The site considered here, on RNA polymerase subunit sigma-24 from an unclassified Elusimicrobiota bacterium, poses a problem of mixed chemistry. Nonpolar side chains lie among charged ones on its helices, beside a loop rich in acidic residues, and a binder must cover this surface without leaving polar groups buried and unpaired. All structures and binding effects below are predicted, not measured, and may be mistaken.

Target sequence: MNEQQVKECITSIISGNTDSYRFLVEEYKDSVYNLVFKFCGNFSDAEDITSEAFVRAYKNLHSYKPGMSFRNWLFSIAVNLARDILRKKKFKPGSLDVTMLLEESDVNIQFSDDADNPEEIVFNKEEKSALLGAIHALPEKYRVVIILRYMENMSFDEISVLLQKPLNSIKTWVSRAQKILSKKLGKV

Starting minibinder sequence: DDDDDAFWSRLFDIIFNGDGSVSLEELLDMLKEILEEFDEGPDSFFGKLYERYERRLRRRRRRR

Here is the predicted structure of the unmutated complex.
């Protein structure tokens, strides 16, 4: 669906054609799930948060302002739900199932053998797992901004709007997260 | 600061998106910069990567 079709769908739903909401769910469900899974690293939590995000989006659809993309508005709801769960569980370092992140991620990664392929540069499963593990060992706020910036490819401005935090705070948090990641990956 | 962001963005693309457009020489230059910037040794994650791909480059040059 293009942005005009999304706007028309929302207008139709608000006007009483509530069955049309299923088109928004089908359009965005995989994107929301993949986003949430990067934060949770847990299949069951990701499903629950994704379902709840669409319920809340439906209940608040009249509050959606077309100046923001519907995708980013929906993502803000999903990210906030995921953060609430991470805070309540007091996430412990090392308890994350990194293997599930590699299997359920939207990253199109082909695991290559350690074969000597001089024309292809691919990172092996162990290297990818080390980086994912370091990301998930980050404090919650730093993990959020790293995932949004480098795994969802959001600009600093988009992250600032999504999290409702000043742009300079987002830049500072990303810089601090980078230093923590380097330190964790540099374990000597 | 903007250089750090570009580096991490490129690194994530290579690791998770399988960007085959990165040459071996370019990857080694990137890894060298982060090792120097963060003062990391050869036993770090990036140090081990650097040595792995530097050996690949040496093998490729010997075959030519």
């Amino acid at each position: 669906m293009n942005e005009q079709q999304v706007k028309e769908c929302i207008t139709s739903i608000i006007s009483g054609n509530t069955d049309s909401y299923r088109f928004l769910v089908e359009e965005y469900k995989d994107s929301v799930y993949n986003l949430v899974f990067k934060f949770c690293g847990n299949f069951s939590d990701a499903e629950d948060i994704t379902s709840e995000a669409f319920v809340r989006a439906y209940k608040n659809l009249h509050s959606y302002k077309p100046g923001m993309s519907f995708r980013n508005w929906l993502f803000s709801i999903a990210v906030n739900l995921a953060r609430d769960i991470l805070r309540k569980k007091k996430f412990k370092p090392g308890s994350l199932d990194v293997t599930m992140l590699l299997e359920e991620s939207d990253v199109n990664i082909q695991f290559s053998d350690d074969a000597d392929n001089p024309e292809e540069i691919v990172f092996n499963k162990e290297e990818k797992s080390a980086l994912l593990g370091a990301i998930h060992a980050l404090p919650e706020k730093y993990r959020v901004v790293i995932i949004l910036r480098y795994m969802e490819n959001m600009s600093f401005d988009e992250i600032s709007v999504l999290l409702q935090k000043p742009l300079n705070s987002i830049k500072t948090w990303v810089s601090r997260a980078q230093k923590i990641l380097s330190k964790k990956l540099g374990k000597v | 600061d903007d250089d750090d962001d570009a580096f991490w963005s490129r690194l994530f693309d290579i690791i998770f998106n399988g960007d085959g457009s990165v040459s071996l020489e370019e990857l080694l230059d990137m890894l060298k910069e982060i090792l120097e910037e963060f003062d990391e040794g050869p036993d770090s994650f990036f140090g081990k990567l650097y040595e792995r791909y530097e050996r690949r480059l040496r093998r490729r040059r010997r075959r030519r």

The binder has three helices and 64 residues, so all higher residue numbers belong to the target. Each trial applies several swaps to the current lead, which at first is the starting design.

## Trial 1

In the calculations, phenylalanine in place of Ile14, glutamine in place of both Phe38 and Arg52, and leucine in place of Ser44 are predicted to leave binding about unchanged. Position 52 in helix 3 gives up its salt bridge to target Glu127, but the binder shifts and Phe16 reaches target Lys128 and Met151, which may compensate. The swaps are not kept.

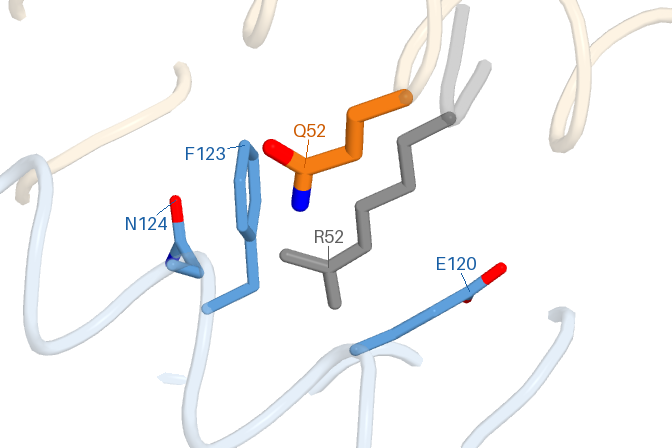
Glutamine (orange) in place of Arg52 (gray, from the old binder overlaid on the new pose), with target Glu120, Phe123 and Asn124 in blue. Only one of the repeated predictions is pictured each time, with dashes for its possible hydrogen bonds; the discussion ignores those that don't recur across predictions.

## Trial 2

Glutamine in place of Asp1, isoleucine in place of Asp5, lysine in place of Ser44 and tryptophan in place of Arg56 are expected to make a far looser binder than the current lead. The variant cannot be placed reliably and is dropped. One plausible cause lies in helix 1, where isoleucine cannot reproduce Asp5's salt bridge to target Arg149 or its hydrogen bond to Tyr150.

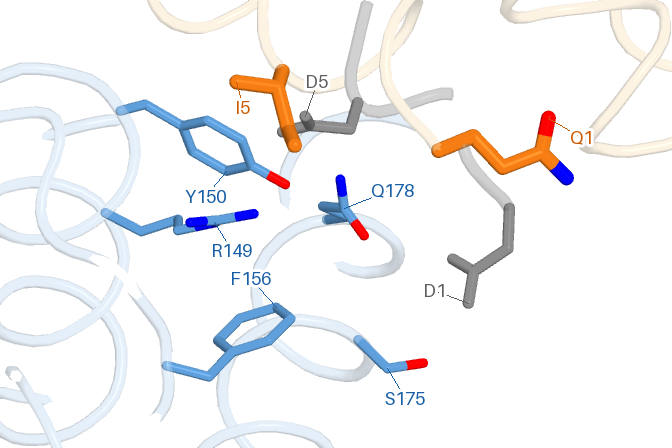
Isoleucine in place of Asp5 and glutamine in place of Asp1, with target Arg149, Tyr150 and Ser175.

## Trial 3

With glutamate in place of Asp4, serine in place of Asp5, leucine in place of Phe45 and glutamine in place of Arg63, predicted affinity falls steeply. No dependable complex emerges, and the current lead stands. Serine removes the charge facing target Arg149, while leucine may fit less well where Phe45 meets target Glu127, Ala130 and Leu185.

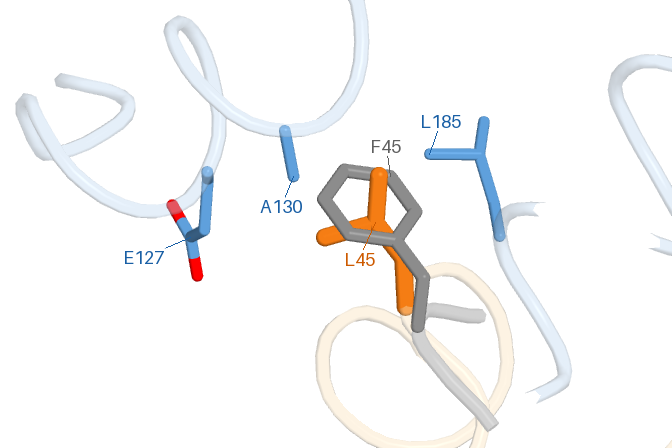
Leucine in place of Phe45, with target Glu127, Ala130 and Leu185.

## Trial 4

Aspartate in place of Leu11, alanine in place of Glu40, histidine in place of Phe45 and glutamate in place of Arg60 are predicted to weaken binding greatly and are discarded. The binding geometry becomes uncertain. Polar histidine may suit target Ala130 and Leu185 poorly, and since Leu11 has no consistent target partner, a charge there might instead disturb the binder's fold.

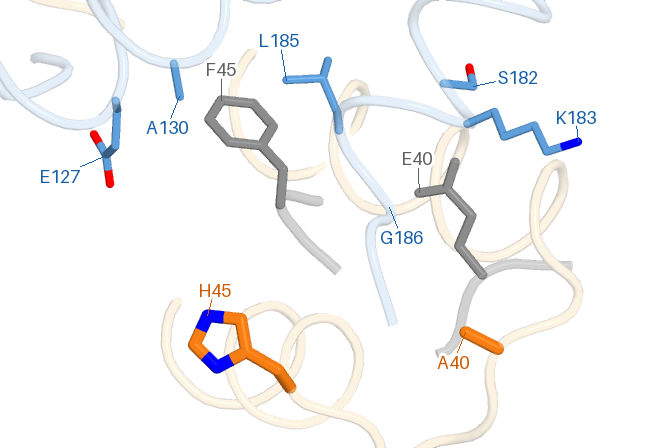
Histidine in place of Phe45 and alanine in place of Glu40, overlaid on the earlier pose, with target Ala130, Leu185 and Gly186.

## Trial 5

Methionine in place of Ile15, alanine in place of Phe38 and tyrosine in place of both Arg56 and Arg59 are expected to make the binder neither tighter nor looser. In a shifted pose, Met15 trades target Phe123 for Glu127 and Lys128, and Tyr56 rests against target Pro118 and Ile121. Losing Arg59's salt bridge to target Asp116 may offset these additions. The current lead is retained.

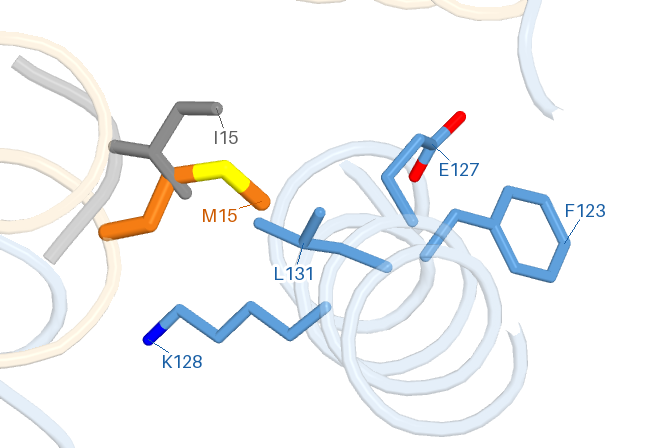
Methionine in place of Ile15, with target Phe123, Glu127, Lys128 and Leu131.

## Trial 6

With alanine in place of Ser9, isoleucine in place of Leu11 and tryptophan in place of Phe45, computed affinity roughly matches that of the current lead, which stays. Ala9 still lies against target Tyr150, and the larger ring at position 45 keeps its partners while adding target Leu131. The contacts do not explain why this extra packing brings no benefit.

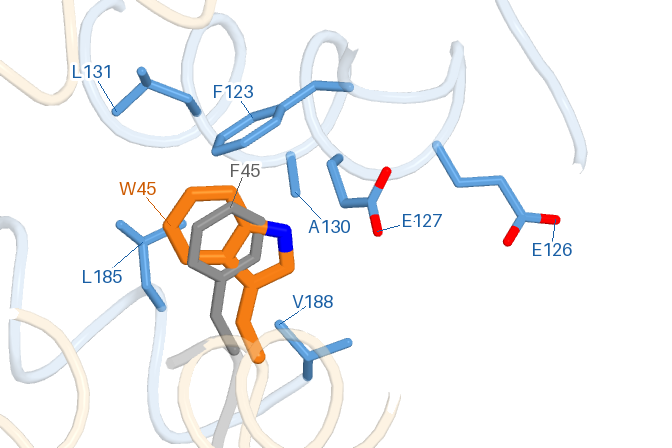
Tryptophan in place of Phe45, with target Glu127, Ala130, Leu131 and Leu185.

## Trial 7

Phenylalanine in place of Ile15, proline in place of Glu40 and tryptophan in place of Phe45 are predicted to strengthen binding, and all pass into the current lead. Phe15 retains target Phe123 and Leu131 and extends to Glu127 and Lys128. Pro40, in a loop, settles against target Gly186, while Trp45 reaches Leu131 and hydrogen bonds to the Glu127 backbone. Since tryptophan brings no net gain in trial 6, the benefit may depend on its companions here.

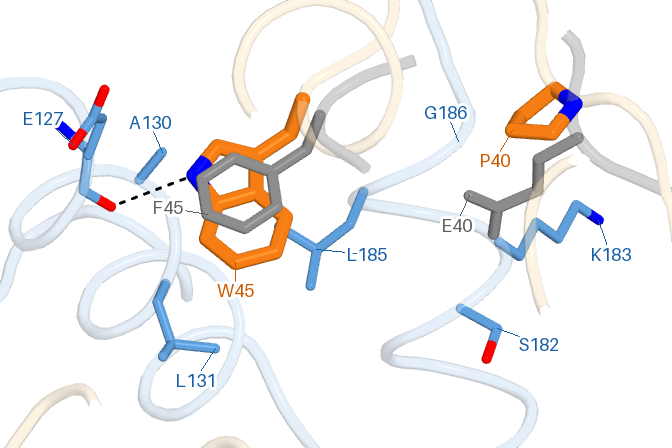
Tryptophan in place of Phe45 and proline in place of Glu40, with target Glu127, Leu131, Leu185 and Gly186.

## Trial 8

Arginine in place of Phe12, valine in place of Phe15 and phenylalanine in place of Tyr53 are expected to give a much looser binder. The variant has no trustworthy placement and is set aside. Phe12 sits among target Ile135, Ile146, Tyr150 and Met151, a largely nonpolar patch where a charge is probably costly. Valine also offers less surface at position 15, and Phe53 lacks tyrosine's hydrogen-bonding hydroxyl.

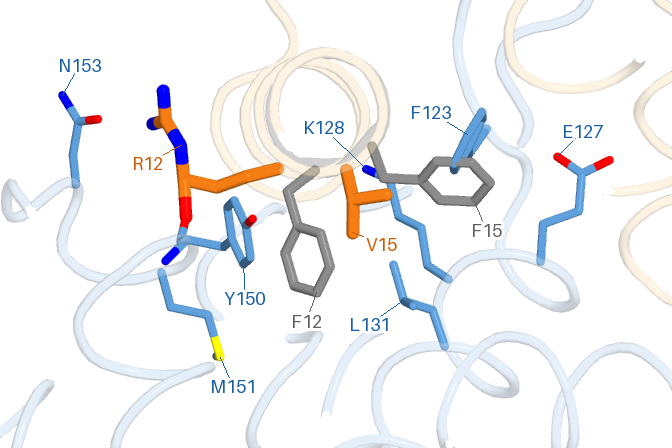
Valine in place of Phe15 and arginine in place of Phe12, with target Phe123, Leu131, Tyr150 and Met151.

## Trial 9

With glutamate in place of Phe16, histidine in place of Ile34, phenylalanine in place of Tyr53 and glutamine in place of Arg56, predicted affinity rises, and this variant becomes the current lead. As the binder repositions, Phe53 forgoes hydrogen bonds to target Val122 and Glu127 and lies against Ile121 and Phe123. His34 in helix 2 hydrogen bonds to target Ser182, and Gln56 to the backbone of Pro118 and Glu120. Leu11 and Ile14 also gain packing on that target loop. Together these may outweigh the loss of Phe16's contacts with target Leu131 and Leu132.

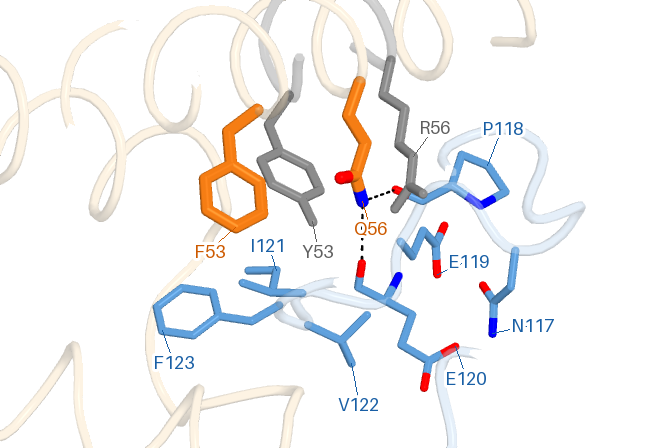
Phenylalanine in place of Tyr53 and glutamine in place of Arg56, with target Pro118, Glu120, Ile121 and Phe123.

## Trial 10

Isoleucine in place of Phe15, phenylalanine in place of Leu24 and histidine in place of Arg52 are predicted to weaken binding sharply and are not adopted. Ile15 falls short of target Leu132 and Met151, which may matter more now that Phe16 no longer covers them. His52 forms a hydrogen bond to target Glu127 where arginine forms a salt bridge, while position 24 keeps target Ile121.

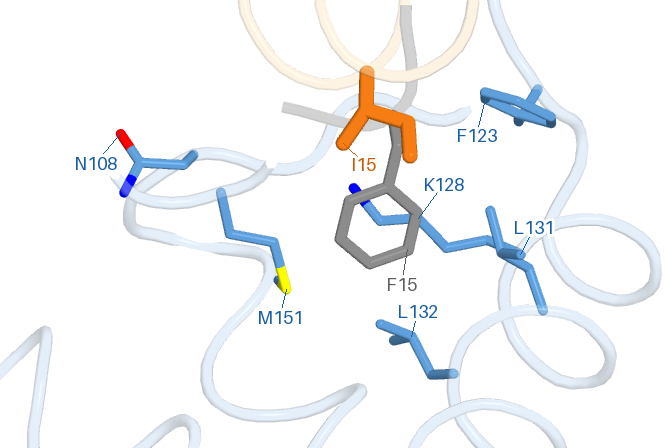
Isoleucine in place of Phe15, with target Phe123, Leu131, Leu132 and Met151.

## Trial 11

Glycine in place of Phe12, glutamine in place of Leu27, asparagine in place of Pro40 and histidine in place of Arg52 are expected to loosen binding severely. No reliable pose is found, and the current lead holds. Glycine probably leaves the patch around target Ile135 uncovered and may destabilize helix 1, while histidine is again unlikely to preserve the salt bridge to target Glu127.

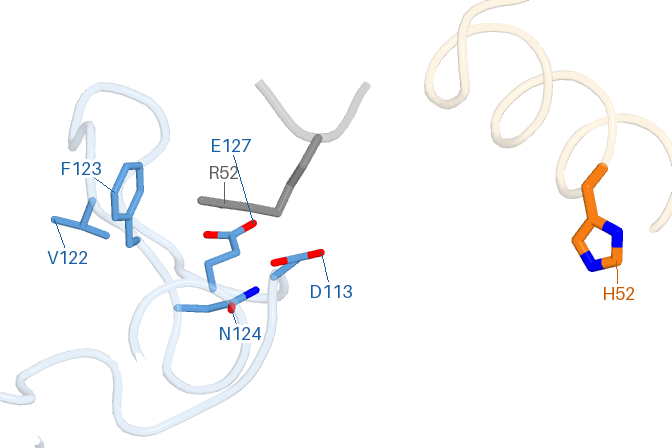
Histidine in place of Arg52, overlaid on the earlier pose, with target Val122, Asn124 and Glu127.

## Trial 12

With glutamate in place of Asp5, leucine in place of Ser9 and alanine in place of Leu11, modelled affinity drops far below that of the current lead, which stays. Glu5 still pairs with target Arg149 but loses the hydrogen bond to Tyr150, and binder Trp8 loses its packing on that ring. Ala11 only grazes target Phe123. Preserving charge at position 5 thus appears insufficient in this combination.

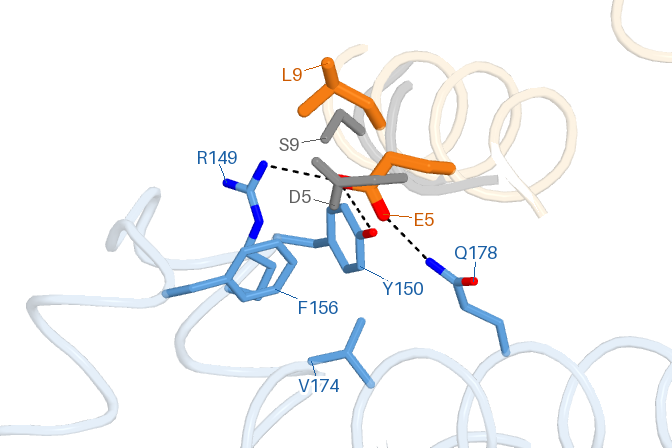
Glutamate in place of Asp5 and leucine in place of Ser9, with target Arg149, Tyr150 and Phe156.

## Trial 13

Valine in place of Leu11, methionine in place of Phe15, aspartate in place of Glu16 and alanine in place of Gly41 are predicted to leave binding much as it is. Val11 maintains contact with target Phe123. Unlike isoleucine, Met15 still reaches target Leu132, suggesting that a long nonpolar chain can stand in for the ring. None of these swaps is carried forward.

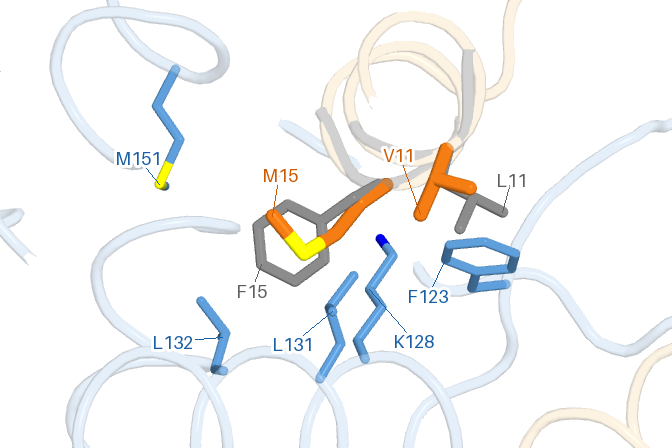
Methionine in place of Phe15 and valine in place of Leu11, with target Phe123, Leu131 and Leu132.

## Trial 14

Tryptophan in place of Asp5 and tyrosine in place of both Trp45 and Leu49 are expected to produce a far looser binder. Its position on the target is unresolved, and it is rejected. Trp5 cannot form the salt bridge to target Arg149, and the tyrosines may fit poorly against target Phe123 and Glu127, which Trp45 and Leu49 both cover.

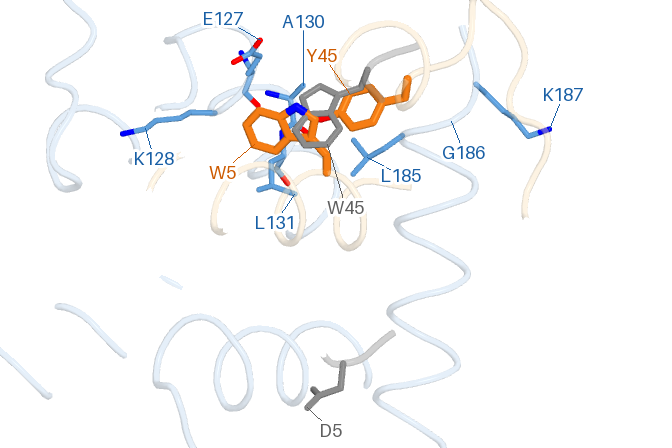
Tryptophan in place of Asp5 and tyrosine in place of Trp45, overlaid on the earlier pose, with target Glu127, Leu131 and Leu185.

## Trial 15

With isoleucine in place of Leu11, proline in place of Gly20 and arginine in place of Lys48, predicted affinity increases, and all three join the current lead. Pro20 adds a contact with target Ile121 and may stiffen its own loop. Ile11 keeps target Phe123, and Arg48 has no persistent target partner. Proline offers the simplest explanation, although its effect is not isolated.

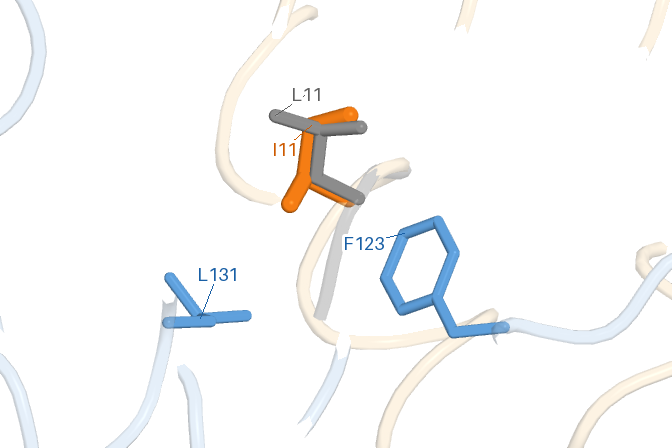
Isoleucine in place of Leu11, with target Phe123 and Leu131.

## Trial 16

Serine in place of Asp4, glutamate in place of Asp29 and leucine in place of Arg60 are predicted to have little effect on binding and are not retained. Leu60 lies more fully against target Pro118, but position 4 only brushes target Gln178 and position 29 makes no lasting contact, so these sites are probably peripheral.

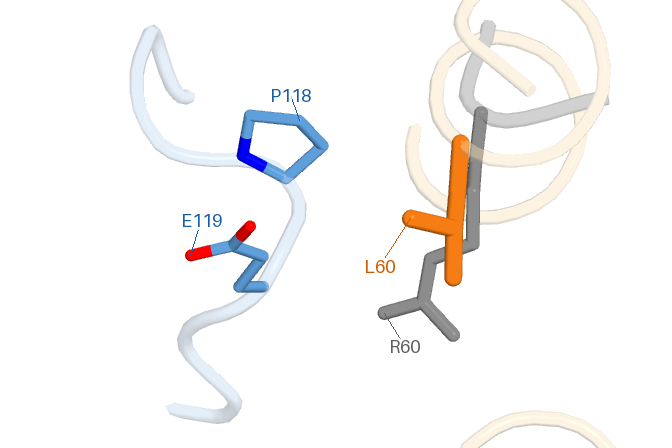
Leucine in place of Arg60, with target Pro118 and Glu119.

## Trial 17

Phenylalanine in place of Ile14 and tyrosine in place of both Arg52 and Phe53 are expected to make a looser binder than the current lead, which is kept. Tyr52 loses the salt bridge to target Glu127 and the hydrogen bond to the Val122 backbone. The binder also moves, and positions 11, 14 and 15 all lose their packing on target Phe123, which new polar contacts apparently fail to repay.

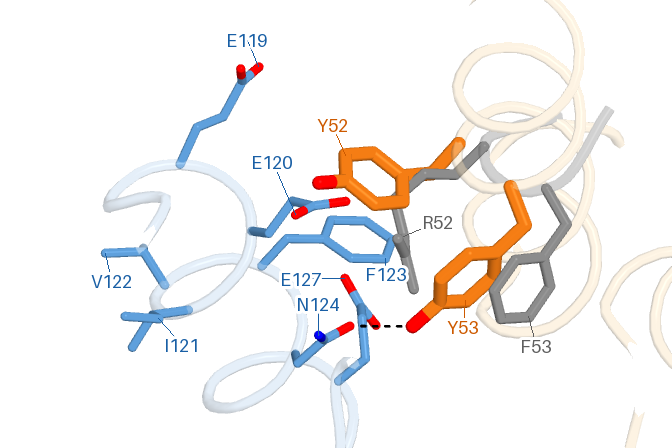
Tyrosine in place of both Arg52 and Phe53, with target Val122, Phe123, Asn124 and Glu127.

## The resulting design

The best design comes from trial 15, includes the swaps of trials 7 and 9, and is predicted to bind far better than the start, with a confidently modelled interface.

Final sequence: DDDDDAFWSRIFDIFENGDPSVSLEELLDMLKEHLEEFDPGPDSWFGRLYERFERQLRRRRRRR

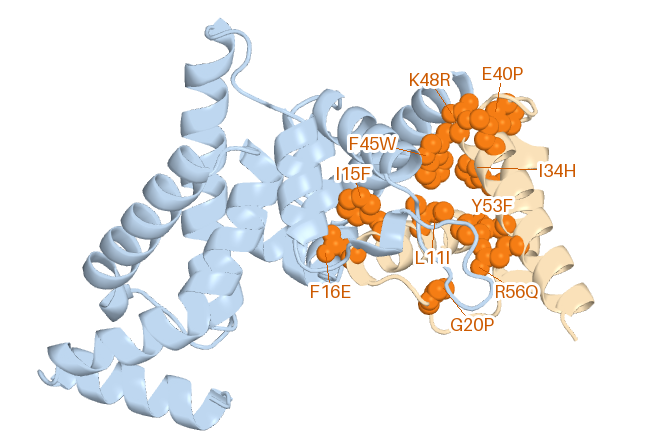
The whole final complex, with the target pale blue, the binder pale orange and side chains that differ from the start as orange spheres.

Because swaps always come in groups, preferences at single positions are inferences. The predictions favor a nonpolar center: Phe12 against target Ile135, Ile146, Tyr150 and Met151, phenylalanine or methionine at position 15 reaching target Leu131 and Leu132, and tryptophan or phenylalanine at position 45 beside target Leu185. Trp8, never varied, adjoins this center. Target Ile121 and Phe123 are covered by nonpolar residues including Ile11, Ile14, Pro20 and Phe53. At the edges, the favored design pairs Asp5 with target Arg149 and Tyr150, Arg52 with Glu127, His34 with Ser182, and Gln56 with the target loop's backbone.

The predictions argue against replacing Asp5, even with glutamate, and against arginine or glycine at position 12, short branched residues at 15, and leucine, histidine or tyrosine at 45. Histidine and tyrosine at position 52 also accompany weaker predicted binding, although an early variant tolerates glutamine there.